Nanobody designs against a PBS lyase HEAT domain protein

The target was a PBS lyase HEAT domain protein repeat-containing protein from Cyanophyceae.

Target sequence: MNVNALPIDPSDRYIFLTDLWDEPWTAENAEVIRYSLFHDSEPSICSLCPQILSSWGDRSCDTRNAFLRYIEAPFDFRVLNEVLTASGALGFGDNEMVNAIATHICSTEYCVPLNVIDALNQLNNPTPTVLDALERATTIPNSYYADEMIRRTAAETLGKLRAKL

Starting nanobody binder, numbered sequentially: QVQLQESGGGLVQPGGSLRLSCAASGDIFFIISTGWYRQAPGHQRELVAVKYIGKPIKYTESVKGRFTISRDNARKMVYLQMNSLKPEDTAVYYCNAISRGWGEYGYIDTDYWGQGTQVTVSS

Here is the predicted structure of the unmutated complex.
């Protein structure tokens, strides 16, 4: 595993990963990025990893499984937001994935409900768990940041997904 | 805060070469874009070359094949190699960078400019 080549200093790790971003996708480089998503000490560097994988178009099972693992046990909500966005963009919309994404729909963390709803909209898979989550989001308390937008986008997405049935 | 310092400008004859340097200092965690712009008297500032992360280098048409942007990530330096200089390349050249900061809610991007360095190509 090439992870032992990662620099100790965060700014050097940033440079190393952004240099990989400008290289073509390889299985070895993608493994380094997936490793960094979980093991980098800096959330700002962890957040880079979903962007790189999405930009490469890495729809592999390894990337899907890494994103699912992160969604099930997120370390930092700002990184979770990037993983949610990348999951939608890469089309990771199987039942297990969308059900895991839906578990975050009532999070009080900044933008997490909106990014959940956006991902579920893009993935367009109306499992019972997804529909139930969207319904709960239509009635979230007024204490949420951007509560009216969350309620409205949840209602719009719920209507879209129900029409697909 | 990020500070950008250009150097390497000067007077050169047509057909000559110059290498501009831009040193980035300060609270630099991420640089997601680096570029060079120029402004001749009586004209608007125009793009010369830009590199945005994950995208190919873009050059303005009049400099393609003559100018090369490059960087030394370890030293936090950006360069513009200018070959086959023409009188119409006479301008103040500005270094530009977009720094990506990490805030309470995620990334925050901030645009920075150097003070400029004069390049004069005498006919």
């Amino acid at each position: 595993m090439n992870v032992n080549a990662l620099p100790i200093d965060p700014s050097d790790r940033y440079i190393f990963l952004t240099d990989l971003w400008d290289e073509p996708w390889t299985a070895e480089n993608a493994e380094v990025i997936r490793y960094s998503l979980f093991h980098d000490s800096e959330p700002s560097i962890c957040s880079l990893c979903p962007q790189i994988l999405s930009s490469w178009g890495d729809r592999s099972c390894d990337t899907r499984n890494a994103f699912l693992r992160y969604i099930e046990a997120p370390f930092d909500f700002r990184v979770l937001n990037e993983v949610l966005t990348a999951s939608g963009a890469l089309g990771f919309g199987d039942n297990e994935m969308v059900n895991a994404i839906a578990t975050h729909i009532c999070s009080t963390e900044y933008c997490v409900p909106l990014n959940v709803i956006d991902a579920l909209n893009q993935l367009n898979n109306p499992t019972p768990t997804v529909l139930d989550a969207l319904e709960r989001a239509t009635t979230i308390p007024n204490s949420y940041y951007a509560d009216e937008m969350i309620r409205r986008t949840a209602a719009e997405t719920l209507g879209k997904l129900r029409a697909k049935l | 805060q990020v500070q950008l310092q250009e150097s390497g400008g000067g007077l050169v004859q047509p057909g000559g070469s110059l290498r501009l340097s831009c040193a980035a200092s300060g609270d630099i965690f991420f640089i997601i874009s680096t570029g060079w712009y120029r402004q001749a008297p009586g004209h608007q500032r125009e793009l010369v070359a830009v590199k945005y992360i994950g995208k190919p280098i873009k050059y303005t048409e009049s400099v393609k094949g003559r100018f090369t942007i490059s960087r030394d990530n370890a030293r936090k330096m950006v360069y513009l190699q200018m070959n086959s200089l023409k009188p119409e390349d006479t301008a103040v050249y500005y270094c530009n960078a977009i720094s990506r900061g990490w805030g309470e809610y995620g990334y925050i991007d901030t645009d920075y400019w150097g003070q400029g360095t004069q390049v004069t190509v005498s006919s």

All structures and binding effects described here were computed, not measured.

Design 1. The edit was G to L at position 106 in CDR3, where the glycine only grazed target R78. It was computed to be neutral, and the starting binder remained the running best. The leucine rested against target Y110, but binder G54 and Y107 lost hydrogen bonds, perhaps cancelling any gain.

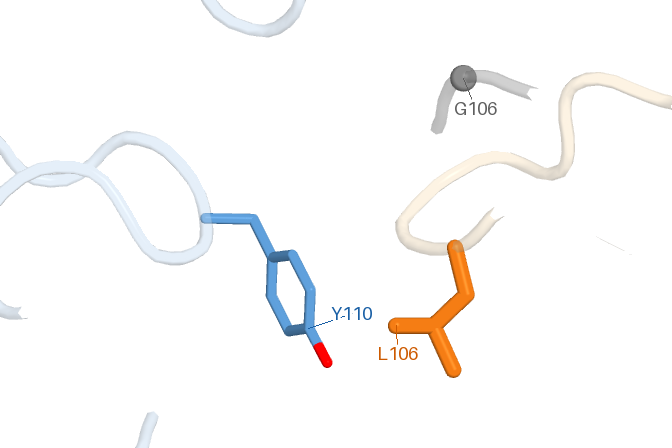
G to L at position 106 beside target Y110, with the old binder overlaid on the new pose (old side chain gray, new orange, target residues blue). Here and below, any dashes link polar atoms that lie close in one sampled model; only those that persist from model to model count as bonds in the text.

Design 2. I to M at position 31 changed a CDR1 residue whose backbone hydrogen-bonded to target Y14. The edit was computed to be favorable and gave a new running best. The methionine made no stable contact, and binder F30 and N73 slipped off target S44 and I15, respectively, so the contacts did not explain the gain.

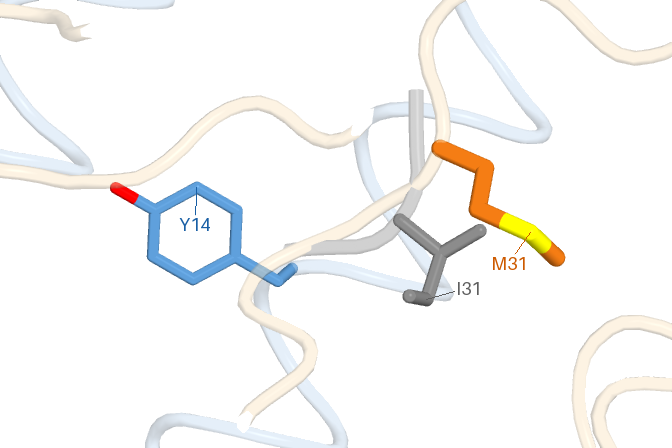
I to M at position 31, with target Y14.

Design 3. In CDR2, G to Y at position 54 replaced a glycine whose backbone hydrogen-bonded to target D22. This was computed to be strongly unfavorable and was dropped. No reliable binding arrangement emerged. The ring may have lacked room, or the loop may have needed glycine's backbone freedom.

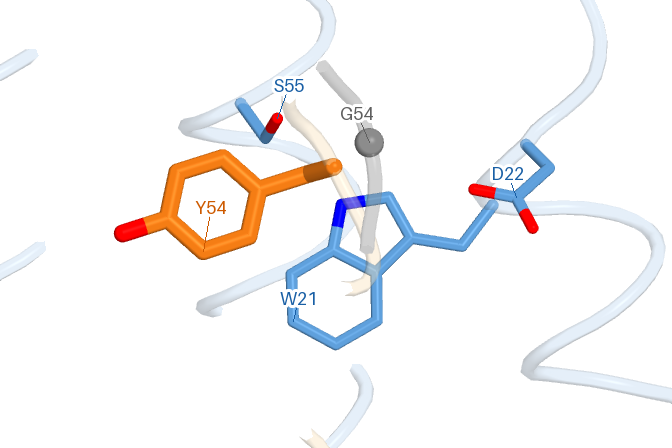
G to Y at position 54, with target W21, D22 and S55.

Design 4. Next door, I to Y at position 53 altered a side chain lying against target T18 and W21. The computed effect was neutral, leaving the running best unchanged. The tyrosine kept these partners and reached target D22, possibly offsetting the loss of binder G54's hydrogen bond to that aspartate.

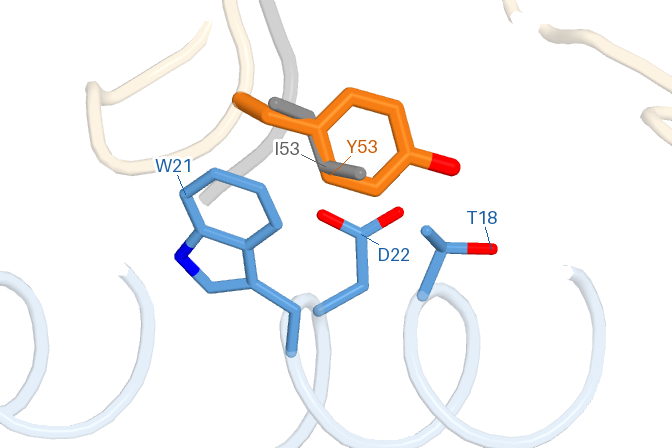
I to Y at position 53, with target T18, W21 and D22.

Design 5. The CDR2 edit K to Q at position 51 replaced a lysine that formed a salt bridge with target D22. It was computed to make little difference and was not kept. The uncharged glutamine found no lasting partner, suggesting that the salt bridge contributed little.

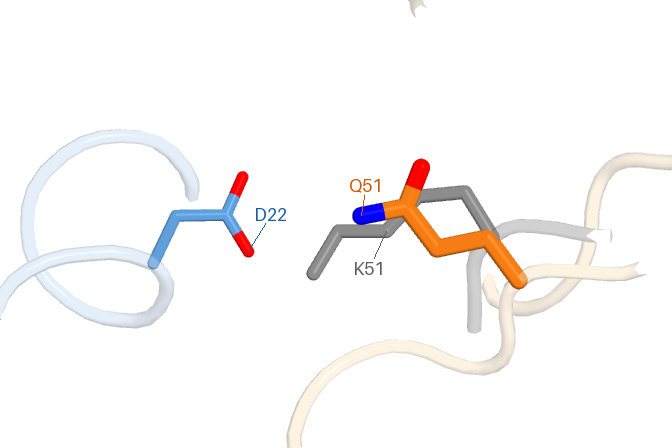
K to Q at position 51, with target D22.

Design 6. Y to F at position 105 removed the hydroxyl from a CDR3 ring that leaned on target Y110. The result was computed to be neutral, so the tyrosine stayed. Phenylalanine made the same contact, which implied that the hydroxyl was dispensable.

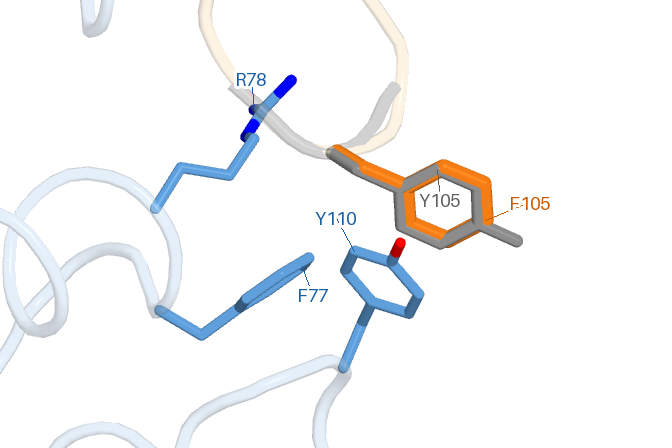
Y to F at position 105, with target F77, R78 and Y110.

Design 7. F to S at position 30 replaced a CDR1 ring nestled against target Y14, T18 and L48. Computed to be unfavorable, the edit was discarded. Serine reached only Y14, and probably left nonpolar surface uncovered with nothing to compensate.

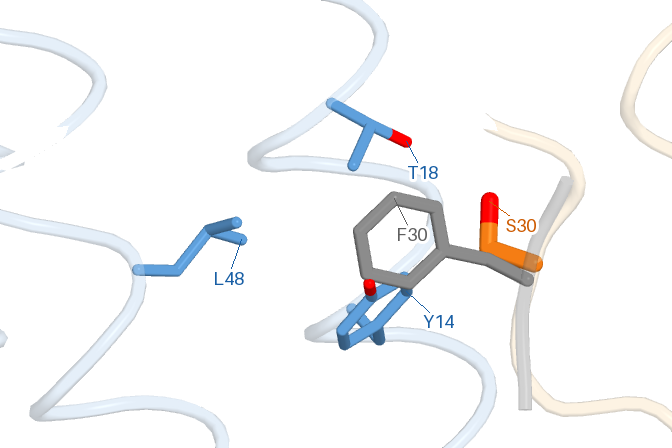
F to S at position 30, with target Y14, T18 and L48.

Design 8. In CDR3, W to H at position 102 changed a tryptophan spanning target P43, S44, S47 and R78. The edit was computed to be strongly unfavorable and was left behind. The binder could no longer be placed with confidence, likely because the smaller, more polar ring could not cover that patch.

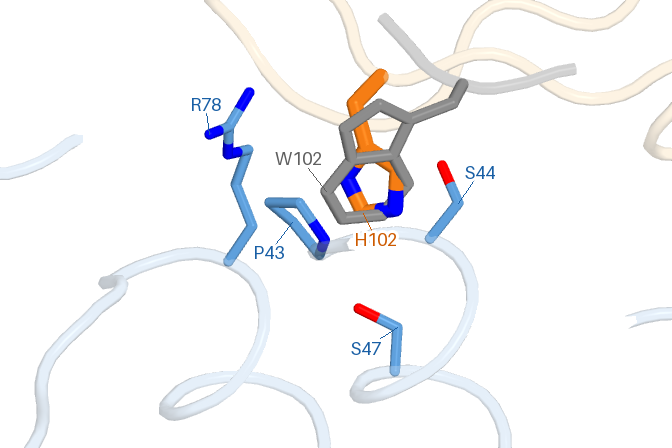
W to H at position 102, with target P43, S44, S47 and R78.

Design 9. F to I at position 29 replaced a CDR1 ring that by then touched target Y14 and S44. This was computed to be favorable, and the design became the running best, with M31 retained. The isoleucine had no consistent target contact, leaving the gain unexplained by the interface.

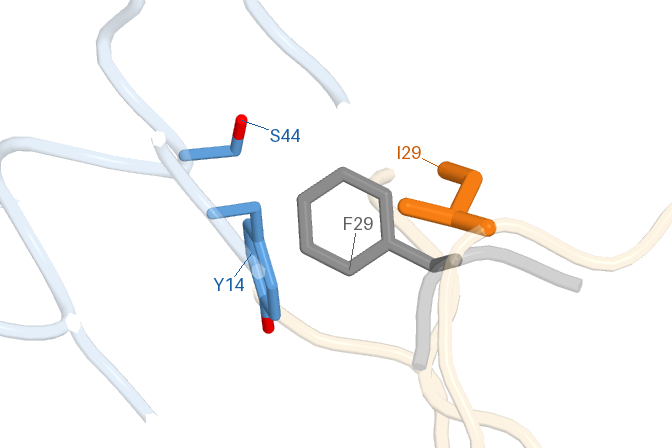
F to I at position 29, with target Y14 and S44.

Design 10. K to P at position 51 again replaced the lysine paired with target D22. The computed outcome was strongly unfavorable, and the lysine stayed. No dependable pose was found. Since glutamine had been tolerated, proline's rigid backbone and missing amide hydrogen were likelier causes than the lost charge.

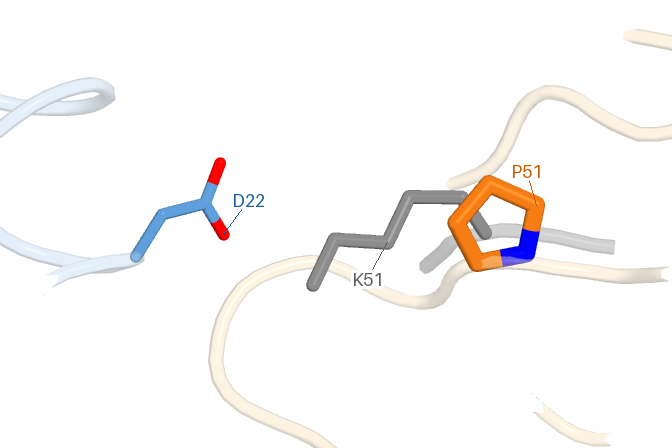
K to P at position 51, with target D22.

Design 11. F to Y at position 30 added a hydroxyl to the ring, which now sat against target Y14 and T18. It was computed to be unfavorable and was not adopted. The tyrosine retained only Y14, and its polar tip may have suited this spot poorly.

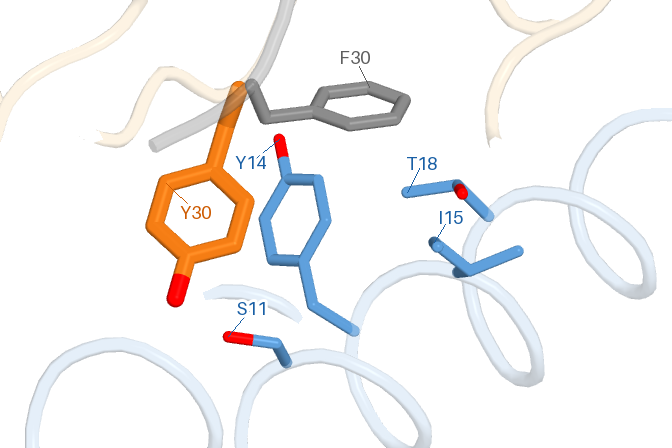
F to Y at position 30, with target S11, Y14, I15 and T18.

Design 12. F to Y at position 30 was combined with Y to M at position 105. The old rings touched target Y14 and T18, and target Y110, respectively. The pair was computed to be unfavorable, so the running best stood. Both new residues kept those partners, and binder I29 reached target Y14, but binder Y107 lost its hydrogen bond to the backbone of target L48. Y30 had been unfavorable alone and could account for the result, leaving M105's effect unknown.

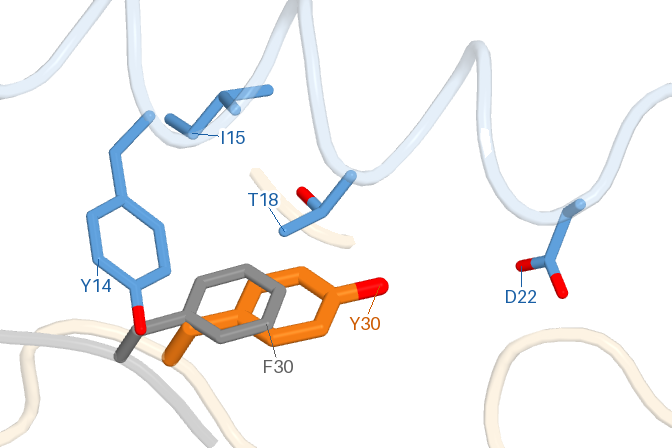
F to Y at position 30, with target Y14, I15, T18 and D22.

Design 13. I to M at position 28 came with F to G at position 30. The isoleucine had no regular partner, while the phenylalanine lay against target Y14 and T18. Together they were computed to be favorable, and both joined the running best.
The pose shifted: M28 settled against target S11 and I15 and formed a backbone hydrogen bond to S11, while G30 only brushed Y14. Binder D27 also bonded to S11, and binder I29 met target P10 and Y14, although binder G54, R100 and G103 lost hydrogen bonds. CDR1's new grip may have made up for the missing ring, but neither edit could be credited alone.

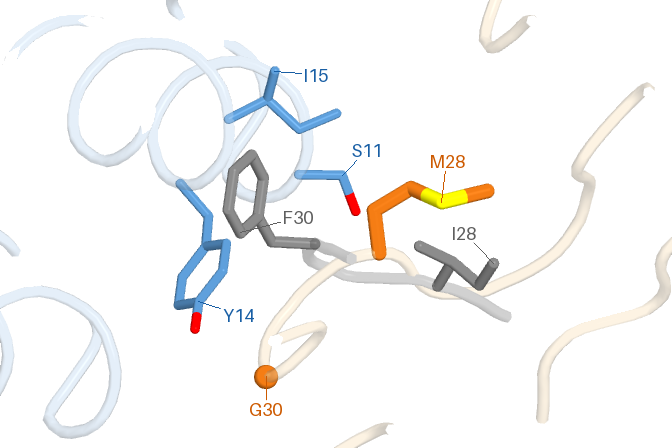
I to M at position 28 and F to G at position 30, with target S11, Y14 and I15 and the old binder overlaid on the new pose.

Design 14. G to V at position 54 replaced a glycine that now only skimmed target W21, D22 and S55. The edit was computed to be strongly unfavorable and was rejected. As with tyrosine, no credible pose resulted, again suggesting tight space or a backbone shape that needed glycine.

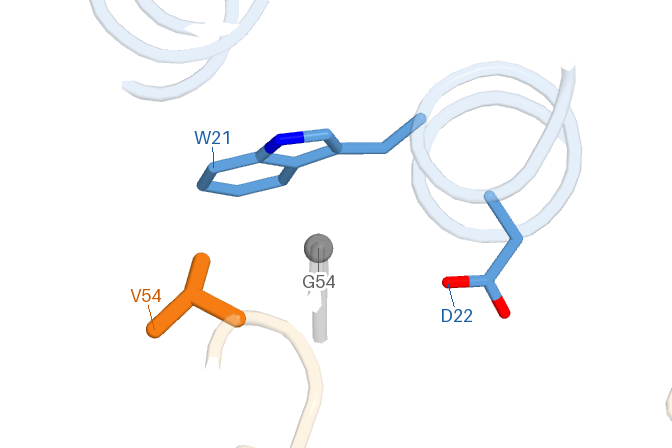
G to V at position 54, with target W21 and D22.

Design 15. I to P at position 53 was paired with G to E at position 101 in CDR3. The isoleucine touched target T18 and W21, and the glycine had no fixed partner. The combination was computed to be neutral and was not carried forward. Proline kept the same contacts, the glutamate engaged nothing steadily, and binder G54 regained its hydrogen bond to target D22.

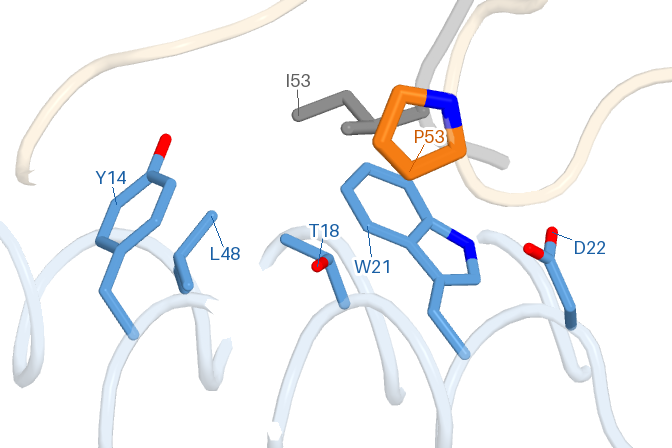
I to P at position 53, with target Y14, T18, W21, D22 and L48.

Design 16. I to P at position 53 was made alone, replacing the isoleucine against target T18 and W21. Its computed effect was neutral, and the running best held. Proline preserved that packing, binder G54 again bonded to target D22, and binder N73 touched target D19. The site appeared to accept varied shapes, and E101 had apparently mattered little.

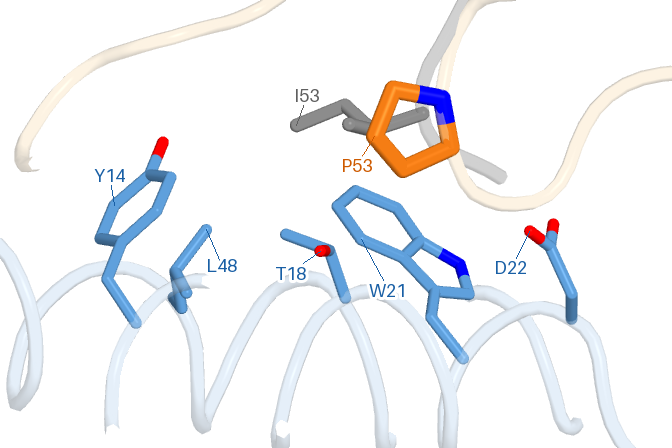
I to P at position 53, with target Y14, T18, W21, D22 and L48.

Design 17. E to D at position 104 shortened a CDR3 side chain with no persistent target contact. This was computed to be neutral and was not retained. The backbones of binder D104 and G106 formed hydrogen bonds to target Y110, without a clear predicted benefit.

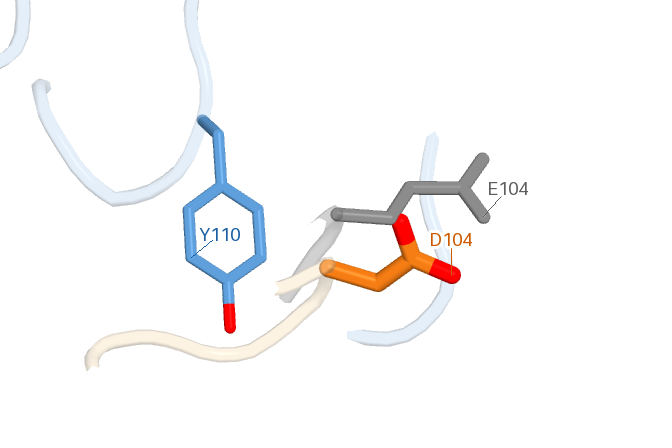
E to D at position 104, with target Y110.

The overall best was design 13, carrying M28, I29, G30 and M31, all in CDR1. It was computed to be far more favorable than the start, with moderate confidence in the predicted interface.

Final sequence: QVQLQESGGGLVQPGGSLRLSCAASGDMIGMISTGWYRQAPGHQRELVAVKYIGKPIKYTESVKGRFTISRDNARKMVYLQMNSLKPEDTAVYYCNAISRGWGEYGYIDTDYWGQGTQVTVSS

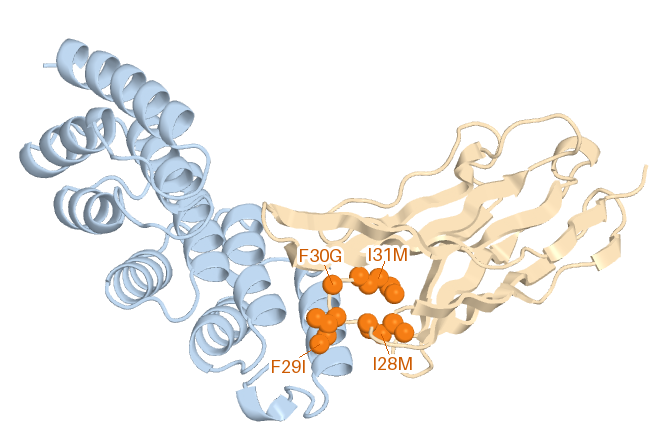
The final complex, with the target pale blue, the binder pale orange and side chains differing from the start as orange spheres.

The predictions favored a binder whose CDR1 lay along target P10 to I15, with nonpolar M28 against S11 and I15, I29 against P10, Y14 and E42, and hydrogen bonds from D27 to S11 and from the M31 backbone to Y14. At binder position 30, phenylalanine was preferred to serine or tyrosine, and glycine was tried only alongside M28.

In CDR3, they favored the broad ring of W102 over target P43, S44, S47 and R78, and either tyrosine or phenylalanine at 105 against target Y110. In CDR2, they favored glycine at 54, while isoleucine, tyrosine or proline at 53 could cover target T18 and W21. The framework salt bridges from binder R71 and K76 to target D19 and D12 went untested, whereas the one from binder K51 to target D22 appeared optional. The clearest things to avoid in the binder, by these predictions, were tyrosine or valine at 54, proline at 51 and histidine at 102.